The target was a LysM peptidoglycan-binding domain-containing protein from Eubacteriales, possibly one domain of a longer chain. Its site spanned two patches, one formed by helices and nearby loops toward the C-terminus, the other by N-terminal loops and a strand with its adjoining loop.

Target sequence: MAMTKMQYKNFIFDINPSDIKLTLKKNLAKTNVMHSTQVCSEVGESVAVISGKGRFVGENAIKKAYELIRIYNKQGADFLFTPCCAPMLAVFNKLNISYSSDSKRVEYTFEFTQQGRRKAEKYDFGYTFANEGENLFDIAERTQISIEKIVELNDFCGVFSVKEGDKVWLM

Starting minibinder, 81 residues: MYEMIYEEMLEFAEERADEEGRERVAGYLEAIREEIENPENEDRELLLYYLYAIIKALKFGNPEAAEAAWREYLRRVARRR

Folding the sequences together gives this model.
Amino acid sequence: MAMTKMQYKNFIFDINPSDIKLTLKKNLAKTNVMHSTQVCSEVGESVAVISGKGRFVGENAIKKAYELIRIYNKQGADFLFTPCCAPMLAVFNKLNISYSSDSKRVEYTFEFTQQGRRKAEKYDFGYTFANEGENLFDIAERTQISIEKIVELNDFCGVFSVKEGDKVWLM
Amino acid sequence: MYEMIYEEMLEFAEERADEEGRERVAGYLEAIREEIENPENEDRELLLYYLYAIIKALKFGNPEAAEAAWREYLRRVARRR
Repeated sequence: MAMTKMQYKNFIFDINPSDIKLTLKKNLAKTNVMHSTQVCSEVGESVAVISGKGRFVGENAIKKAYELIRIYNKQGADFLFTPCCAPMLAVFNKLNISYSSDSKRVEYTFEFTQQGRRKAEKYDFGYTFANEGENLFDIAERTQISIEKIVELNDFCGVFSVKEGDKVWLM
Repeated sequence: MYEMIYEEMLEFAEERADEEGRERVAGYLEAIREEIENPENEDRELLLYYLYAIIKALKFGNPEAAEAAWREYLRRVARRR
């Protein structure tokens, strides 16, 4: 039986990370009640942190490392697929790369955080410019504007026909 | 609008979709199409996001991930009752 390959954005792990750890946290509201007792109440959904480690080996190890770094540098959340958890929207928030002296092994560690919080970023001018490789779904995720609204506002281009540098209206 | 976005997603995946992966998911892609075309489905935008996840998984030869995305959509819709 084939396992789910770990995948984030356009990067797929041909060999899954050797160690994947799920850390769960509940979002709790703390309320101070009289007489020194703090009461915690659960607010919103739990958030997950997916962390782990692995390595790239062989002649393409450095190339794979560069590809992963490029993915890390892209803005916005996307679906994270793992062999051990349900798919989730997550932000790629930490990446460590360790190179061997012979450049045939690259060890990596990573951390993804489930997107359970509202983004605070705003686009004051009612538009953004498409980054390299983005489609309108990618823009919807990083701007927190619904794909339906973005498609309505930008009916002159298809969801996947946006090019780097194109102006995309948000309002 | 939803039907147009659905068709664009299928075109996006078509070039590189693994034939084995496509056969494994054909049944629930049809269920997705039916739900996208259903104006009474209040979850159509959520479904679009999971459809995008499915299509990306298929495009990169990861059919187990596509199935996981479909199951997660169904689980989330069931919770809303």

All structures and binding outcomes here came from computation, and none was measured. Each design was made from the baseline, the best design up to that point, and compared with it.

The first design changed binder tyrosine 52 to phenylalanine, alanine 57 to methionine and asparagine 62 to glutamine. Its predicted recognition of the target was far poorer than that of the starting baseline, and it could not be placed reliably. Tyr52 had hydrogen-bonded to target Asn135, and Asn62 to target Gln7 and the Lys5 backbone. Losing the hydroxyl or lengthening the amide may have broken these bonds, while methionine may have crowded target Phe81.

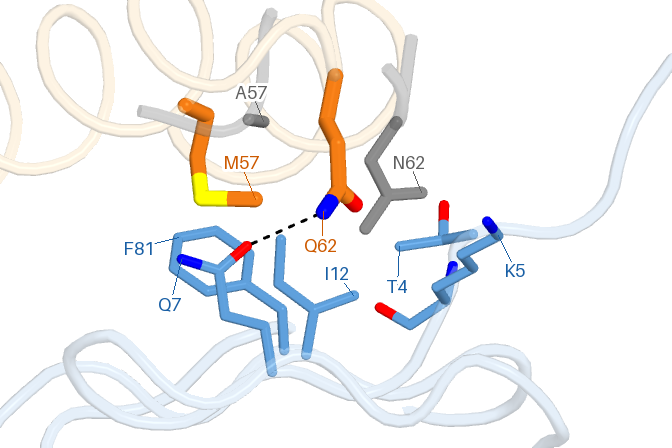
Asparagine 62 to glutamine and alanine 57 to methionine near target Lys5, Gln7 and Phe81, with old side chains gray, new ones orange and target residues blue. Each close-up shows one of several predicted models, with close polar atoms joined by dashes; the text follows the consensus of the predictions, so the two can differ.

The predicted binding outcome for alanine 69 to leucine with glutamate 72 to glutamine was a large loss, with no dependable pose. Both positions lay in binder helix 4, where Ala69 had grazed target Phe81 and Pro87, and Glu72 had rested against Pro87. Leucine may have been too bulky there, though neither replacement was tested alone.

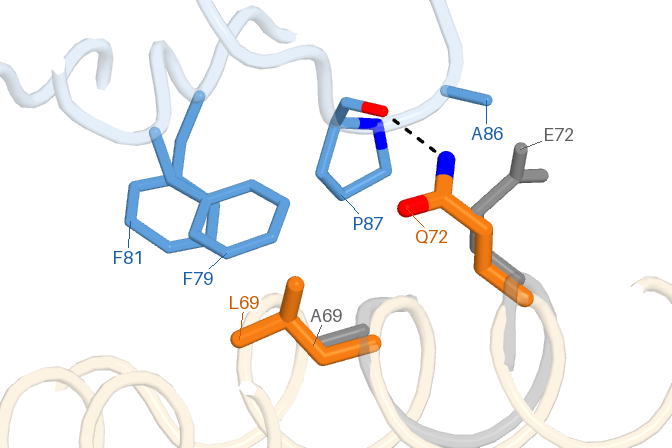
Glutamate 72 to glutamine and alanine 69 to leucine beside target Phe81, Ala86 and Pro87.

With methionine 9 to phenylalanine and tyrosine 52 to phenylalanine, the binder was predicted to grip the target worse. Met9, in helix 1, had lain against target Phe137 and Phe160, but its replacement made no lasting contact. Binder Phe52 kept those aromatic neighbors and reached target Phe79, yet lacked the hydroxyl to bond with Asn135. Either loss could have contributed.

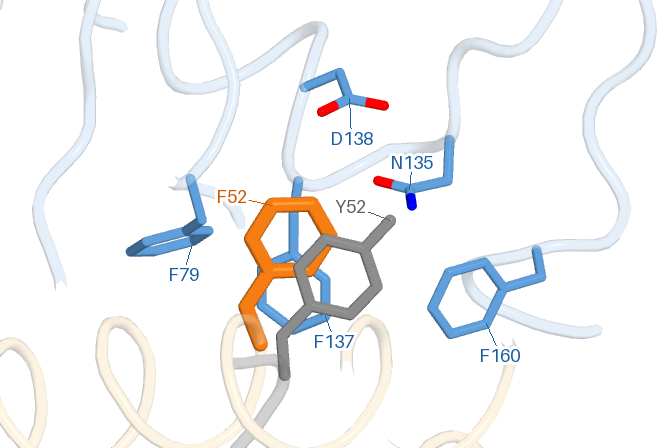
Tyrosine 52 to phenylalanine among target Phe79, Asn135, Phe137 and Phe160.

The next design combined glutamate 8 to arginine, glutamate 45 to leucine, lysine 56 to glutamine and alanine 69 to proline. Predicted affinity fell sharply, leaving the pose uncertain. Binder Glu8 and Glu45 had hydrogen-bonded to the backbones of target Val159 and Ile147, respectively, and Lys56 had formed a salt bridge with target Asp78. All of these were put at risk, and proline could also have distorted helix 4.

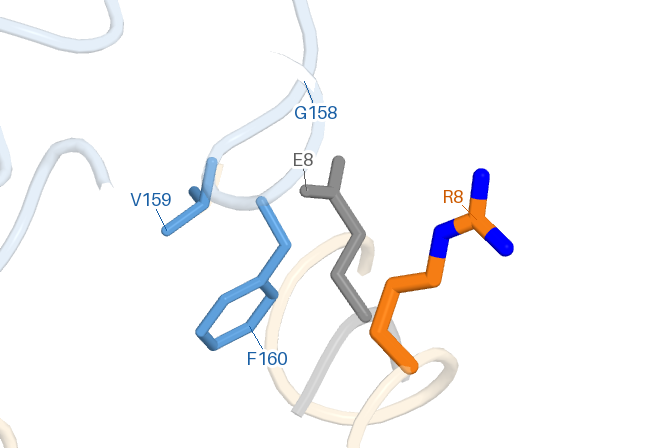
Glutamate 8 to arginine by target Gly158, Val159 and Phe160, with the variant overlaid on the earlier pose.

Changing glycine 61 to asparagine and glutamate 72 to lysine made a much poorer binder in the prediction, with no trustworthy placement. Gly61 had no regular target contact but may have given its loop needed flexibility. Lysine reversed the charge beside target Pro87, an uncharged neighbor that offered little explanation.

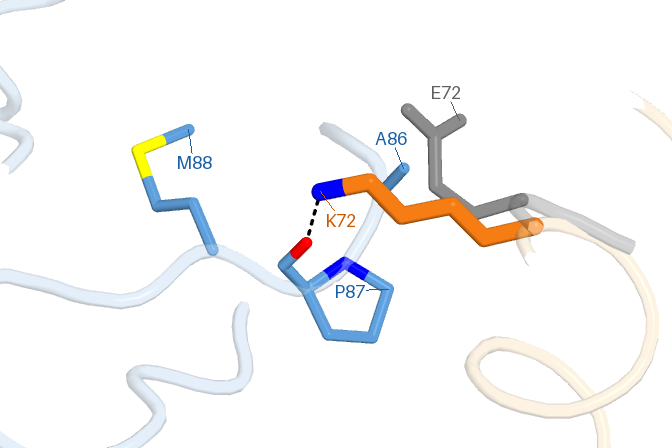
Glutamate 72 to lysine near target Ala86, Pro87 and Met88.

In the design with alanine 53 to leucine, lysine 59 to arginine, phenylalanine 60 to leucine and alanine 65 to glycine, predicted recognition improved, and all four were carried forward. Binder Leu60 kept the ring's contacts with target Gln7 and Asn10 and added Ile12, a suitable nonpolar partner. Leu53 met target Phe79, while Arg59 stayed off the interface. Gly65 largely withdrew from target Phe81, which binder Ala57 now met, and binder Glu64 gained a backbone hydrogen bond to target Thr4. The binder may have settled more snugly here, but no single replacement could take the credit.

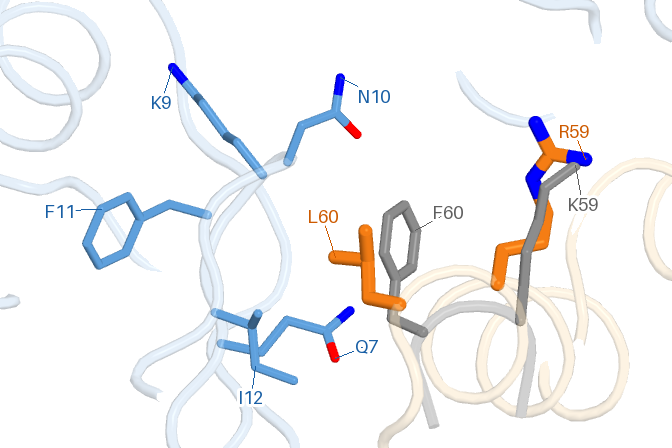
Phenylalanine 60 to leucine and lysine 59 to arginine near target Gln7, Asn10 and Ile12.

For asparagine 62 to aspartate with alanine 69 to isoleucine, the computed outcome was a heavy loss against the new baseline, and the pose was unresolved. Aspartate matches asparagine in size but cannot donate a side-chain hydrogen bond, which the links to target Lys5 and Gln7 may have required. Isoleucine also added bulk beside target Pro87.

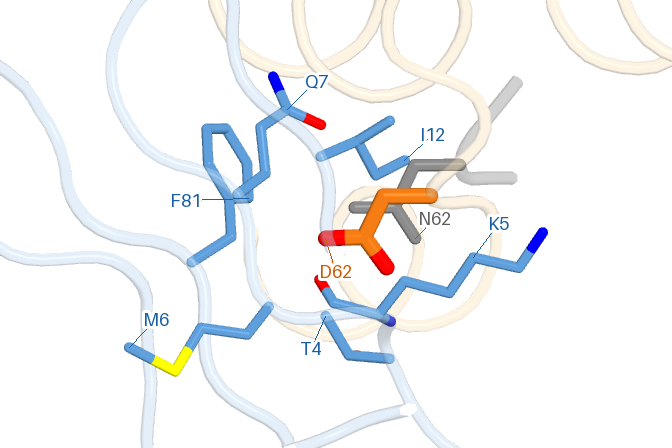
Asparagine 62 to aspartate near target Lys5, Gln7 and Ile12, overlaid on the earlier pose.

With isoleucine 5 to asparagine and alanine 69 to glutamine, the modelled grip was far worse, and no convincing complex emerged. Binder Ile5 had nestled against target Phe137 and Val159, a greasy surface ill suited to an amide. Position 69 had again grown, so the cause remained ambiguous.

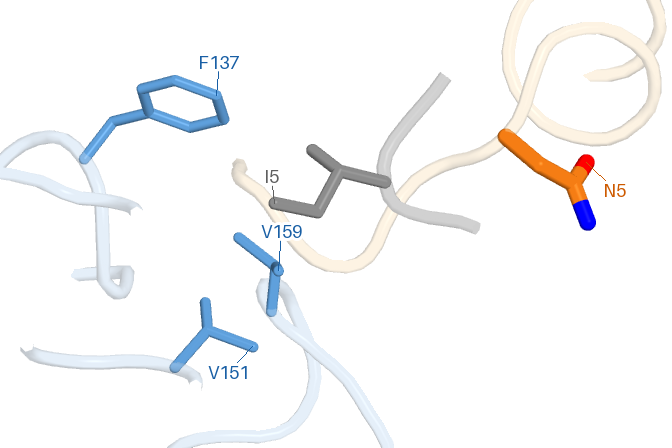
Isoleucine 5 to asparagine among target Phe137, Val151 and Val159, overlaid on the earlier pose.

Next came tyrosine 52 to threonine with alanine 69 to methionine. Expected affinity was greatly lowered, without a credible pose. In this baseline, Tyr52 had bonded to target Asn135 and Asp138 while touching Phe137 and Phe160. Threonine retained a hydroxyl but probably lacked the reach, and even flexible methionine may have been too large at 69.

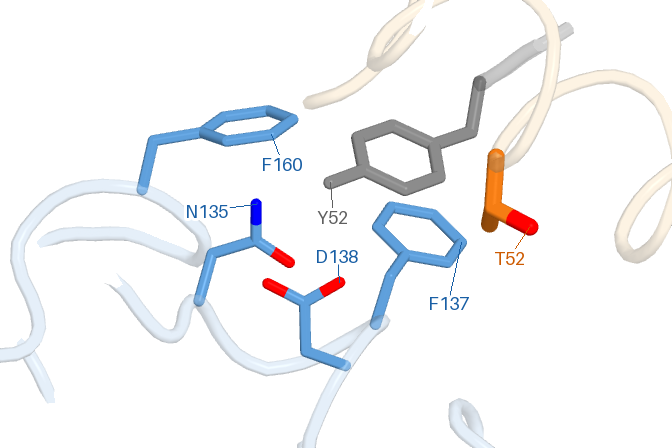
Tyrosine 52 to threonine by target Asn135, Phe137, Asp138 and Phe160, overlaid on the earlier pose.

Changing glutamate 3 to arginine, arginine 16 to proline and glutamate 45 to aspartate made a better predicted binder, which became the baseline. Positions 3 and 16 engaged the target neither before nor after. The shorter Asp45, in helix 3, still touched target Ser146 but gave up the backbone bond to Ile147, while binder Ile5 traded target Phe137 for Ile147. Reduced repulsion from target Glu148 was possible, but the contacts did not clearly explain the gain.

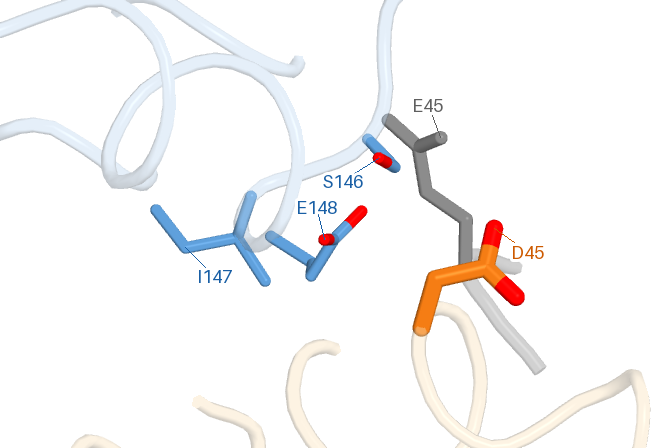
Glutamate 45 to aspartate beside target Ser146, Ile147 and Glu148.

In the design with valine 25 to alanine and tyrosine 49 to glycine, computed recognition improved, and both replacements were kept. Position 25, in helix 2, lay away from the target. Tyr49 had touched target Phe79 and hydrogen-bonded to Glu141, whereas glycine only brushed Phe137. Lost contacts could not account for a gain, though removing the ring might have let helix 3 seat more comfortably.

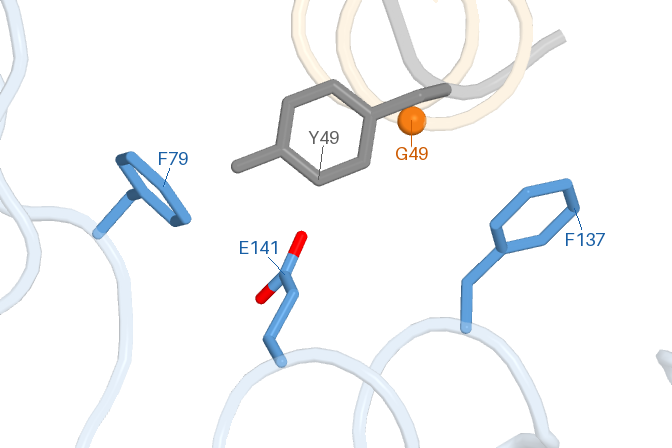
Tyrosine 49 to glycine near target Phe79, Phe137 and Glu141.

The predicted outcome for tyrosine 2 to phenylalanine, leucine 48 to isoleucine, leucine 60 to isoleucine and glycine 61 to alanine was a loss. Binder Phe2 still met target Glu148, Ile60 added target Phe11, and position 61 remained peripheral. However, Ile48 scarcely reached target Ile147, which leucine had covered, so branching nearer the backbone may have loosened that fit.

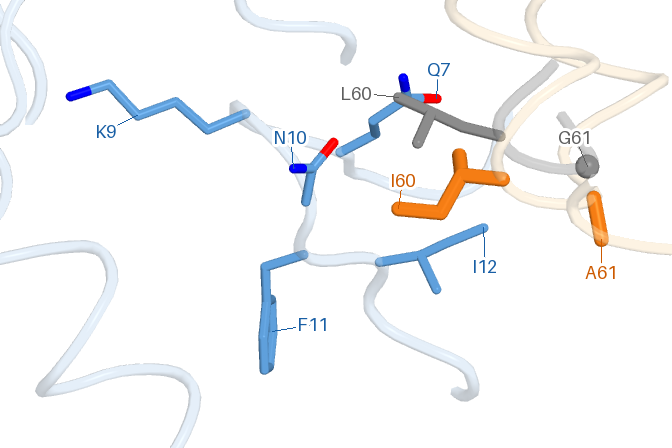
Leucine 60 to isoleucine and glycine 61 to alanine near target Gln7, Asn10, Phe11 and Ile12.

With glutamate 8 to glutamine, lysine 56 to alanine, glutamate 64 to aspartate and arginine 75 to lysine, the predicted grip was much worse, and the binder's position was indeterminate. Alanine could not replace the salt bridges from Lys56 to target Asp78 and Asp138. Neutralizing Glu8 may have weakened its bond to target Val159, and shortening Glu64 may have pulled it from target Ala2, Met3 and Thr4. Lysine 75 retained the positive charge that had lain near target Arg117.

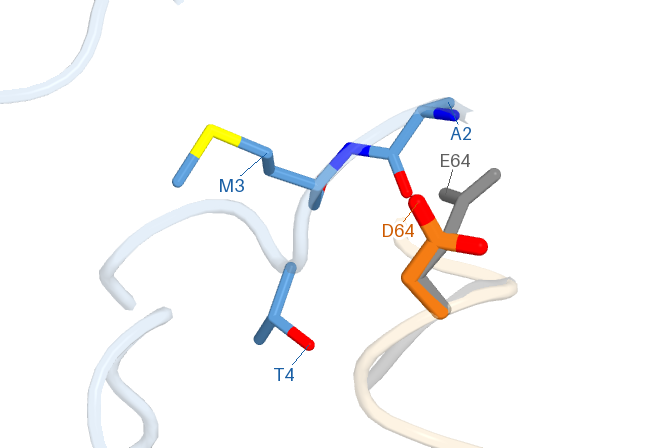
Glutamate 64 to aspartate by target Ala2, Met3 and Thr4, overlaid on the earlier pose.

Another design paired glutamate 8 to arginine with lysine 56 to arginine. Modelled affinity dropped steeply, and the binder shifted. Arg8 left target Val159 and Phe160 for Glu164, Gly165 and Asp166, while binder Met1 and Tyr2 lost target Glu148. Arg56 kept the bridge to target Asp78, lost Asp138 and approached the like-charged Lys167. The new pairings apparently did not make up for the original ones.

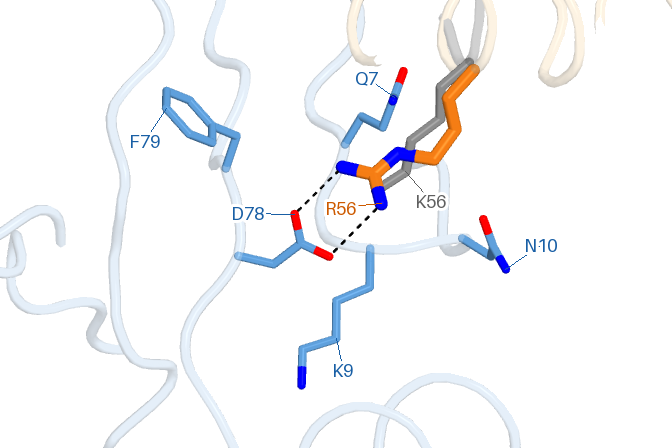
Lysine 56 to arginine near target Lys9 and Asp78, with the old binder overlaid on the new pose.

Changing alanine 57 to leucine and glutamate 72 to alanine made a far weaker predicted binder, with no clear docking position. Ala57 had sat against target Phe81, where leucine, like methionine earlier, may not have fitted. Alanine at 72 also removed the side chain that had reached target Ala86.

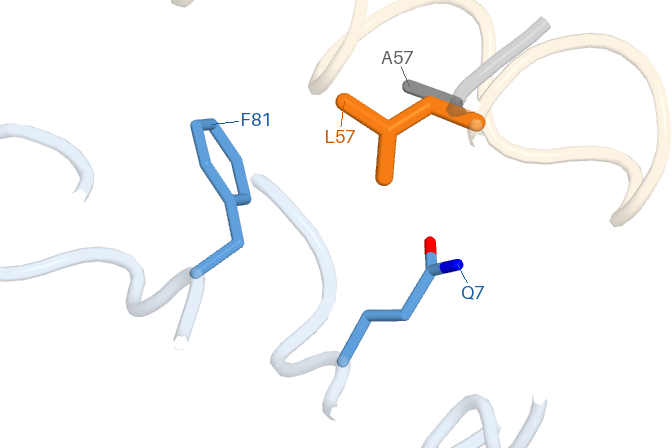
Alanine 57 to leucine beside target Gln7 and Phe81.

The best design overall was the baseline reached with valine 25 to alanine and tyrosine 49 to glycine. It also carried Arg3, Pro16, Asp45, Leu53, Arg59, Leu60 and Gly65. Its predicted binding was far better than the start's, with a confidently modelled interface.

Final sequence: MYRMIYEEMLEFAEEPADEEGRERAAGYLEAIREEIENPENEDRDLLLGYLYLIIKALRLGNPEGAEAAWREYLRRVARRR

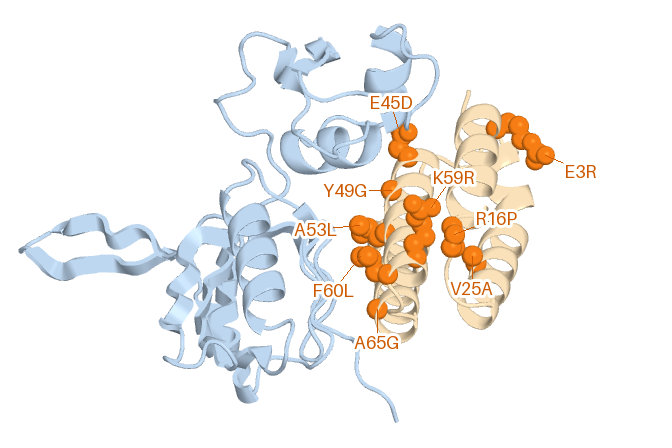
The whole final complex, with the target pale blue, the binder pale orange and side chains that differ from the start as orange spheres.

Because replacements always came in groups, the preferences at single positions remained inferences. On the C-terminal patch, the predictions favored nonpolar binder residues Ile5, Met9, Phe12 and Leu48 over target Phe137, Ile147, Val151 and Phe160, with Tyr52 supplying both a ring and a hydroxyl for target Asn135 and Asp138. They favored binder Glu8 at the target Val159 backbone, Lys56 between target Asp78 and Asp138, and a short acid at 45.

On the other patch, they favored binder Leu53 and a small Ala57 against target Phe79 and Phe81, Leu60 by target Ile12, the Asn62 amide at target Lys5 and Gln7, and Glu64 along the target's N-terminus. Glycine suited binder positions 49, 61 and 65. The predictions argued against enlarging Ala57 or Ala69, replacing Glu72, or disturbing Glu8, Tyr52, Lys56 and Asn62, even with chemically similar residues.